Designing a minibinder against a GreA/GreB C-terminal domain protein

The target is a Bacillales protein containing the C-terminal domain of the GreA/GreB transcription elongation factors. Its site combines aromatic and aliphatic side chains on strands and helices with loops bearing prolines and charged residues.

The target sequence is: MNHSVQAGSFREQLIHQLIDLGEEKHAFLDAYFPKQGVERKQTQQLLAEYVQFIENELADVQTGLPPAVFIGCEVTIDYIDYQMKDTFKIVYPMDADPEQNCISFLSPVGKQLLMTRRDDIINVATPAGAMRVRMLHIH

The starting binder, 78 residues long, is: MSKKKKKKKELKEELEILEKLIEEVKKRIRNIQALDDDDDDDDDADIKREILDILWAILIALKIAYIPVAREYKEASQ

Here is the predicted structure of the unmutated complex.
Amino acid sequence: MNHSVQAGSFREQLIHQLIDLGEEKHAFLDAYFPKQGVERKQTQQLLAEYVQFIENELADVQTGLPPAVFIGCEVTIDYIDYQMKDTFKIVYPMDADPEQNCISFLSPVGKQLLMTRRDDIINVATPAGAMRVRMLHIH
Amino acid sequence: MSKKKKKKKELKEELEILEKLIEEVKKRIRNIQALDDDDDDDDDADIKREILDILWAILIALKIAYIPVAREYKEASQ
């Protein structure tokens, strides 16, 4: 049971997200990855995977799977090796805000948290190094 | 100055440095995000994105470095 007593509202949010991604994907790619290249292709693939992930979630509402991370979710992670927790909201790039700990789903950290489920252990790679994290809470 | 008091002072100074760096990185992120996005130069968009990715990674690394120093300072303050 992952997304609370507001399951209808969350489901509506996922449907709206699916529609928005279908309508705005090309404009988004042109704005953030204007050159054809490896990064643009990788982002296209990530978006396609995310769309499929949303579709699977909408189709399979009683699976018993742990909660998953979607854009708009607030997540609490444990940096396992440092015994430290941090909380991020996963957002679109234009909404990123370091004061509110809103991190883009396309950032190195954000993209590796996307589509993970509660209790997953993730090896997060960043330009500054790699770290192991555990997904503790998803709201 | 006693050994414990000198250690506490050194930890406080380290915390202040880390706090300043964290705030400077946050400010830099906000300033770069606020740069004019109506410019159609493909290289500007790539450069902006790459800089933001690095700055966010640095911000997270600084937050990770801060916590053990803050814990040690709290213990030294008992």
């Amino acid at each position: 049971m992952n997304h609370s007593v507001q399951a209808g509202s969350f489901r509506e949010q996922l449907i709206h997200q699916l529609i928005d991604l279908g309508e705005e994907k090309h404009a988004f790619l042109d704005a953030y990855f204007p050159k054809q290249g490896v990064e643009r292709k990788q982002t296209q693939q990530l978006l396609a995977e995310y769309v499929q992930f949303i579709e699977n979630e909408l189709a399979d509402v009683q699976t018993g799977l742990p909660p998953a991370v979607f854009i708009g979710c607030e997540v609490t992670i444990d940096y396992i090796d440092y015994q430290m927790k941090d909380t991020f909201k996963i957002v679109y790039p234009m909404d990123a805000d370091p004061e509110q700990n809103c991190i883009s789903f396309l950032s190195p950290v954000g993209k590796q948290l996307l589509m993970t489920r509660r209790d997953d252990i993730i090896n997060v790679a960043t330009p500054a190094g790699a770290m192991r994290v555990r997904m503790l809470h998803i709201h | 100055m006693s050994k414990k008091k000198k250690k506490k002072k050194e930890l406080k100074e380290e915390l202040e440095i880390l706090e300043k760096l964290i705030e400077e990185v946050k400010k830099r992120i906000r300033n770069i995000q606020a740069l004019d996005d109506d410019d159609d130069d493909d290289d500007d968009a790539d450069i902006k994105r790459e800089i933001l990715d690095i700055l966010w990674a640095i911000l997270i690394a600084l937050k990770i470095a801060y916590i053990p120093v803050a814990r040690e300072y709290k213990e030294a303050s008992q």

Every structure here is a computer prediction, and every outcome is calculated from the modelled interface rather than measured. Each round makes one or more replacements in the parent, the best design so far.

What happens when R49F puts an aromatic ring in the binder's second helix? Computed binding goes down sharply. Arg49 hydrogen-bonds to the backbone of target Tyr32, lies against Phe33 and forms a salt bridge with Glu39. Phenylalanine can make neither polar interaction, which may be why the variant cannot be placed reliably on the target. Arg49 stays.

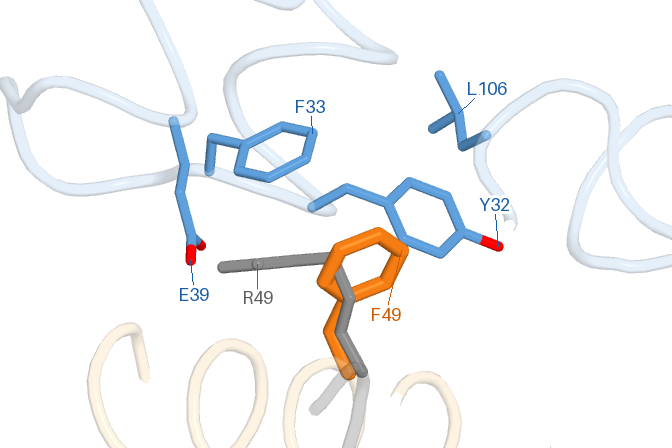
R49F beside target Tyr32, Phe33 and Glu39, with the old side chain gray, the new one orange and target residues blue. Here and below, any dashes link polar atoms that lie close in one sampled model; a bond that most other predictions lack is treated as absent in the text.

How does an aromatic ring fare further along that helix, with I60F? It brings a predicted gain and becomes the parent. Ile60 touches target Tyr79, Phe88 and Val109; phenylalanine gives up Tyr79 but reaches Val124 and Thr126. The larger side chain probably fills this mostly nonpolar patch better.

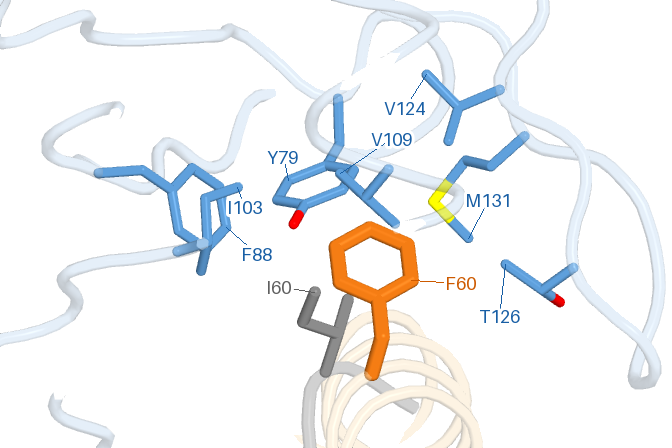
I60F among target Tyr79, Phe88, Val109, Val124 and Thr126.

Does removing a charge from the first helix with K26Q matter? The ranking holds about level, so Lys26 remains. Glutamine keeps lysine's contact with target Pro98, hydrogen-bonds to its backbone and touches Glu99. A new hydrogen bond may only repay the cost of displacing water.

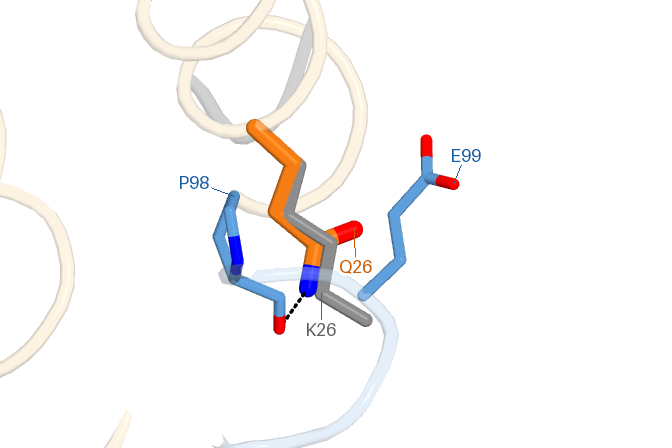
K26Q next to target Pro98 and Glu99.

What about A61S and A70M together, both in the second helix? The pair scores above the parent, and both are carried forward. Ala61 only grazes target Ala128, whereas serine hydrogen-bonds to that loop residue's backbone. Met70 rests on target Met84 as alanine does, but offers more nonpolar surface. Either or both could be responsible, since neither is tried alone.

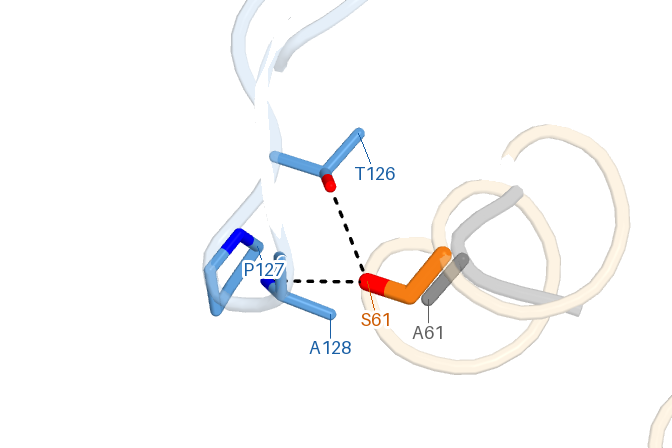
A61S beside target Thr126, Pro127 and Ala128.

What does the extra bulk of I67W do? It causes a large predicted loss and is dropped. Ile67 nestles among target Tyr79, Tyr82, Met84 and Met131; tryptophan loses Tyr82 and Met131 and meets Asp86. Other contacts shift too: binder Ala57 leaves target Pro127, and binder Phe60 trades target Ile103 for Thr126. The big ring seems to disturb how the helix sits.

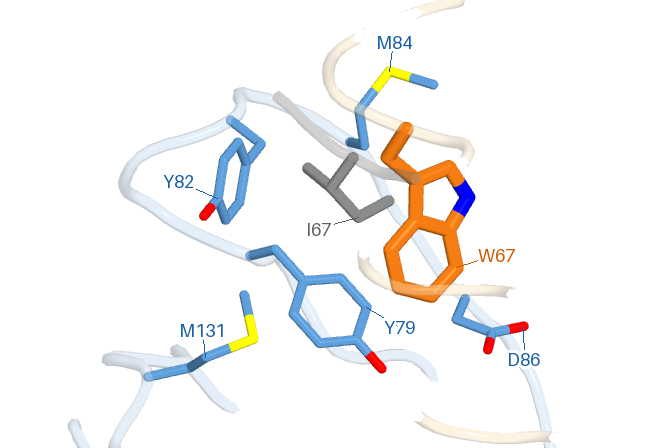
I67W with target Tyr79, Tyr82, Met84, Asp86 and Met131.

How do I29Q and D46F, one in each helix, fare together? They rank far worse, leaving no dependable model of the complex. In the parent, Ile29 lies against target Pro98 and Asp46 against target Pro34. Making the first contact polar or crowding the second could be to blame, but the effects cannot be separated. Neither replacement is kept.

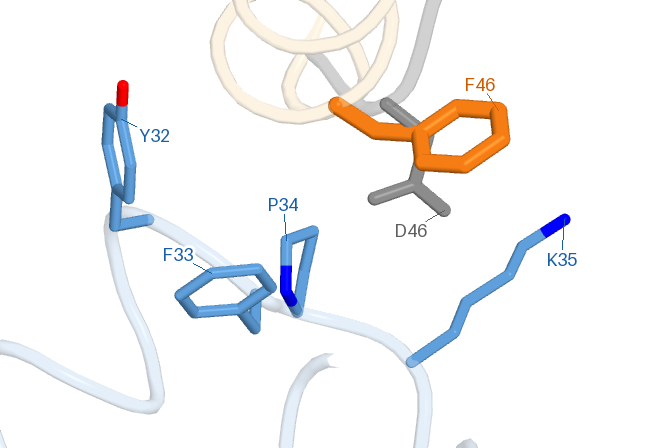
D46F laid onto the parent's pose, near target Tyr32, Phe33, Pro34 and Lys35.

Does shortening an acidic side chain with E23D change anything? Computed binding hardly moves, and the parent stands. Aspartate, like glutamate, holds a negative charge near target Glu99, so any repulsion presumably persists.

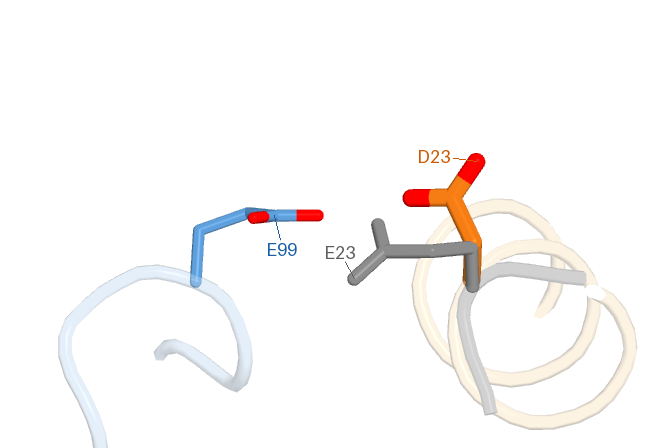
E23D near target Glu99.

And lengthening one, with D42E? This scores about even with the parent and is set aside. Both side chains lean on the target loop at Pro34, and the added length finds no new partner.

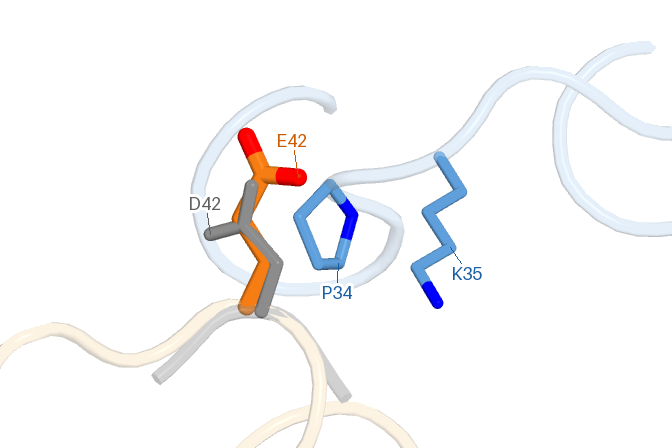
D42E beside target Pro34 and Lys35.

What comes of L59M, a more flexible nonpolar residue in the second helix? There is no clear predicted gain or loss. Leucine just brushes target Pro98, while methionine settles against it. That closer contact apparently adds little, and Leu59 stays.

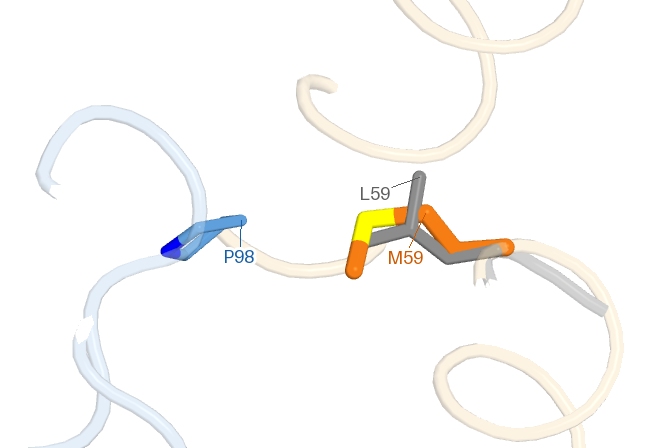
L59M next to target Pro98.

How does the binder respond when R71Q removes a charge late in the second helix? It ranks much as before, and the parent is retained. Glutamine lies against target Tyr82 just as arginine does, suggesting that this contact does not depend on charge.

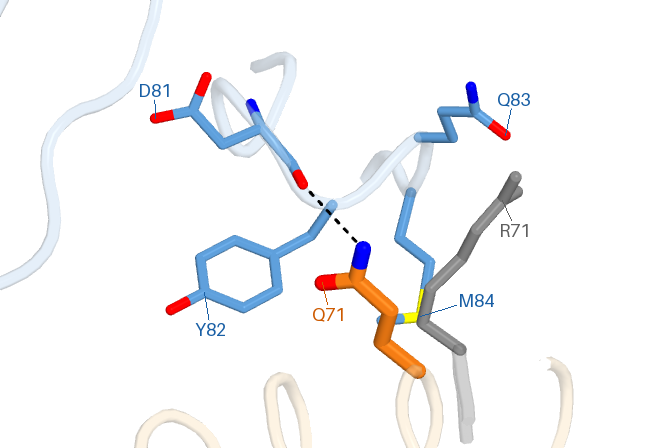
R71Q with target Asp81, Tyr82, Gln83 and Met84.

What if R71K keeps that charge in a different shape? The result is again about even, so Arg71 stays. Lysine preserves the contact with target Tyr82 and adds a hydrogen bond to the backbone of Asp81. Several long polar side chains seem to serve equally here.

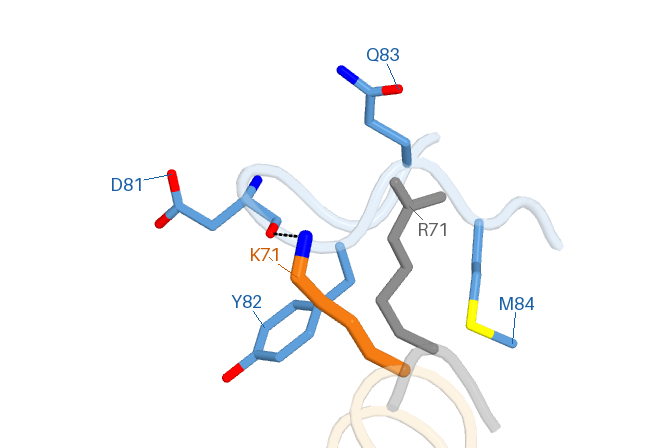
R71K with target Asp81, Tyr82, Gln83 and Met84.

What does a proline do early in the second helix, with D43P? Computed binding is essentially unchanged, and the replacement is not adopted. The salt bridge from Asp43 to target Lys35 disappears, as does binder Asp42's contact with target Pro34. These interactions appear dispensable, and helices often tolerate proline near their beginning.

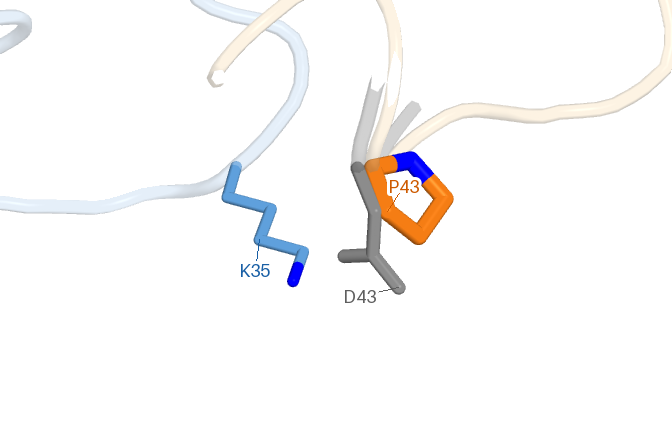
D43P near target Lys35.

Does exchanging one basic residue for another with K63R shift the ranking? Not appreciably, so Lys63 remains. Lysine hydrogen-bonds to target Asn101, whereas arginine forms a salt bridge with target Asp86. One polar interaction may simply offset the other.

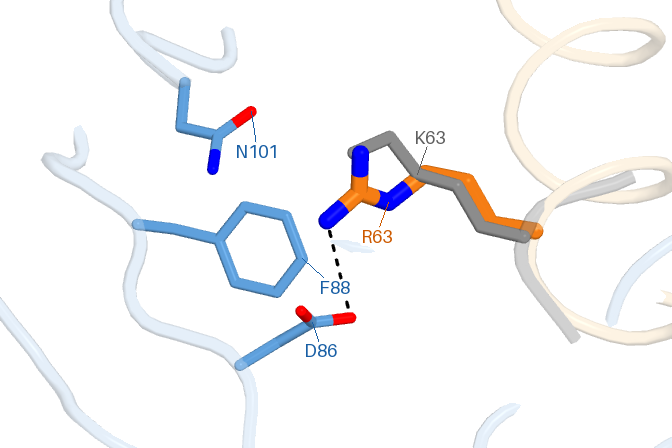
K63R among target Asp86, Phe88 and Asn101.

What follows when P68V takes a proline out of the second helix? The variant roughly ties with the parent and is left behind. Valine keeps proline's contact with target Tyr82, but both this position and binder Ile67 lose touch with target Met131. The contacts do not show why this costs so little.

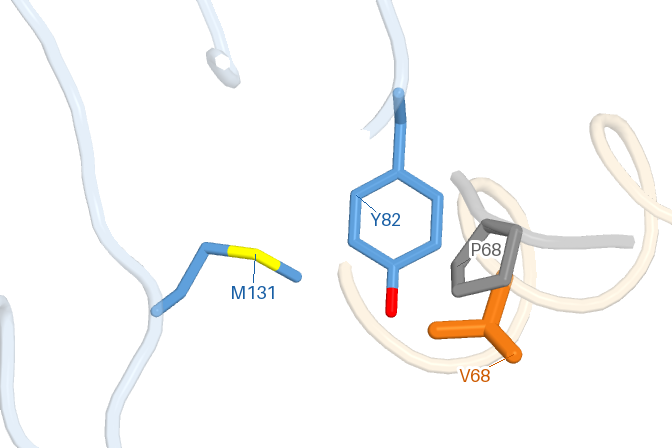
P68V beside target Tyr82 and Met131.

How does I64F fare, one helical turn from binder Phe60? Computed binding goes up, making this the new parent. Ile64 touches only target Met131, while phenylalanine also reaches Tyr79, Val124 and Thr126. Covering more of these strands probably outweighs the loss of binder Lys63's hydrogen bond to target Asn101 and binder Pro68's contact with target Met131.

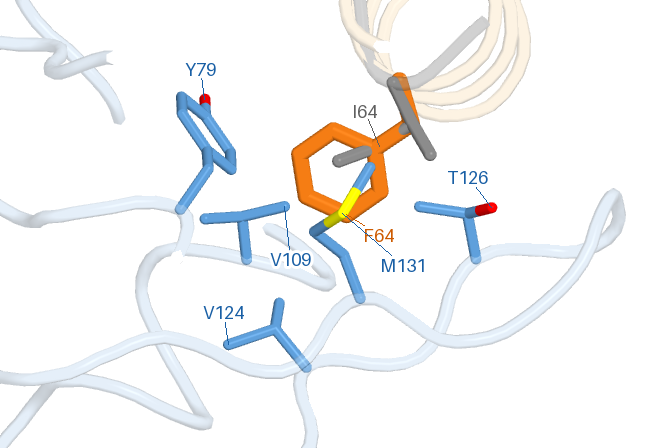
I64F among target Tyr79, Val124, Thr126 and Met131.

What is the effect of neutralizing an acid with D53N? The design scores about the same, and Asp53 stays. Aspartate sits near the similarly charged target Glu39, and asparagine hydrogen-bonds to it instead. That looks favorable chemically, so the contacts leave the flat result unexplained.

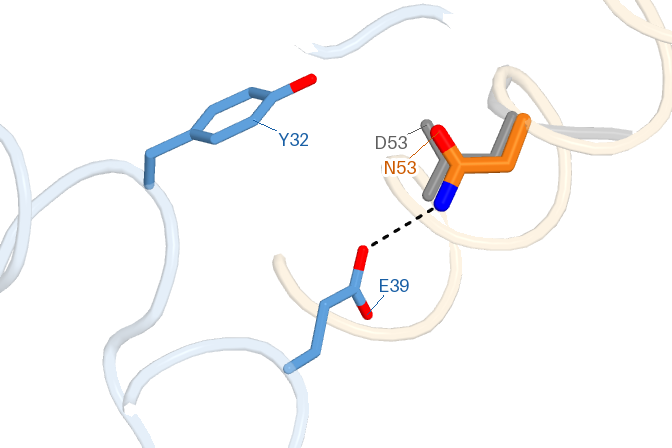
D53N beside target Tyr32 and Glu39.

Does reversing a charge in the first helix with K5E register? It makes no real difference to the ranking and is not kept. Neither lysine nor glutamate holds a lasting contact with the target, which probably explains the indifference.

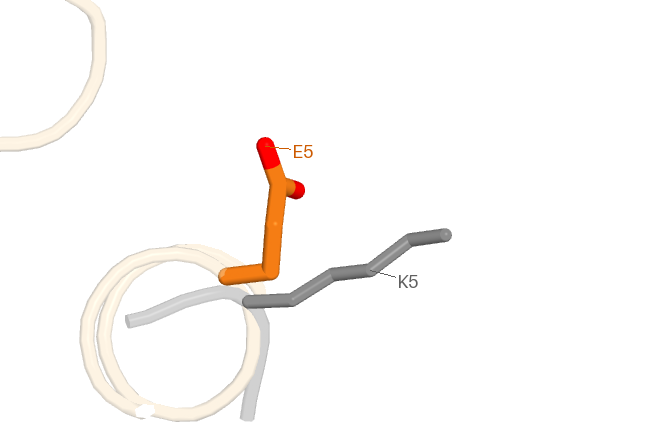
K5E, with no target residue close enough to be drawn.

What happens when I67V trims a side chain by one carbon? Predicted binding stays about level, and Ile67 is retained. Valine touches the same target residues: Tyr79, Tyr82, Met84 and Met131. Together with the tryptophan result, this suggests a space suited to compact, branched side chains.

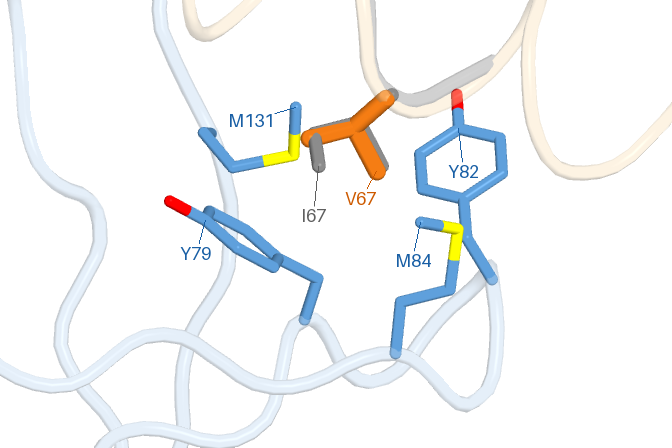
I67V among target Tyr79, Tyr82, Met84 and Met131.

And if F64K exchanges a ring for a long, charged chain? The variant scores far below the parent and is discarded. Lysine keeps target Met131 but leaves Tyr79, Val124 and Thr126 for Ala128, Gly129 and Ala130, and binder Arg71 loses its hydrogen bond to the backbone of target Tyr82. Uncovering the largely nonpolar patch probably costs more than a new salt bridge from binder Lys63 to target Asp86 can repay.

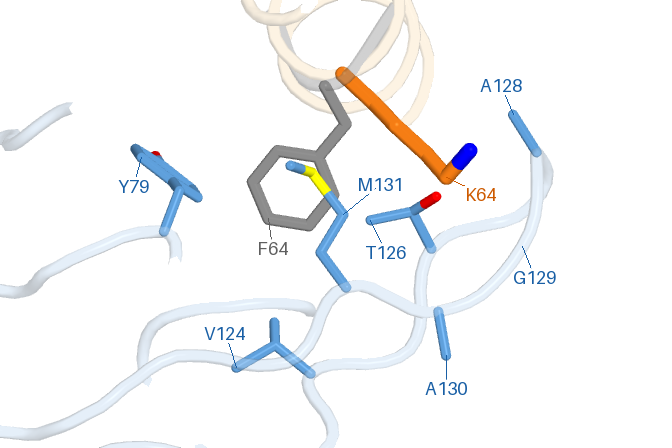
F64K with target Tyr79, Val124, Thr126, Ala128 and Met131.

The best design overall carries I60F, A61S, I64F and A70M, and ranks far better than the start, with a confidently predicted interface. Its sequence is: MSKKKKKKKELKEELEILEKLIEEVKKRIRNIQALDDDDDDDDDADIKREILDILWAILFSLKFAYIPVMREYKEASQ

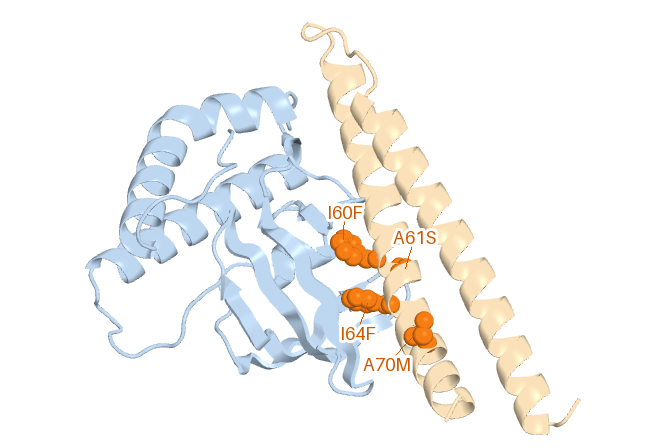
The whole final complex, with the target pale blue, the binder pale orange and side chains that differ from the start as orange spheres.

Against this target, the predictions favor a nonpolar helical face with side chains sized to their surroundings. Phenylalanine beats isoleucine at binder positions 60 and 64: in the final model, the first covers target Phe88, Ile103 and Val109, and the second Tyr79, Val124, Thr126 and Met131. Position 67 suits compact isoleucine or valine. Binder Ser61 and Met70 are favored as a pair, while binder Trp56 lies against target Pro98 and Ile103 but is never varied.

Among polar positions, the predictions favor keeping binder Arg49, which engages target Glu39 and the backbone of Tyr32. Other polar adjustments tried singly, at binder positions 23, 26, 42, 43, 53, 63 and 71, change little. The replacements to avoid, by computed binding, are phenylalanine at 49, lysine at 64, tryptophan at 67, and I29Q combined with D46F.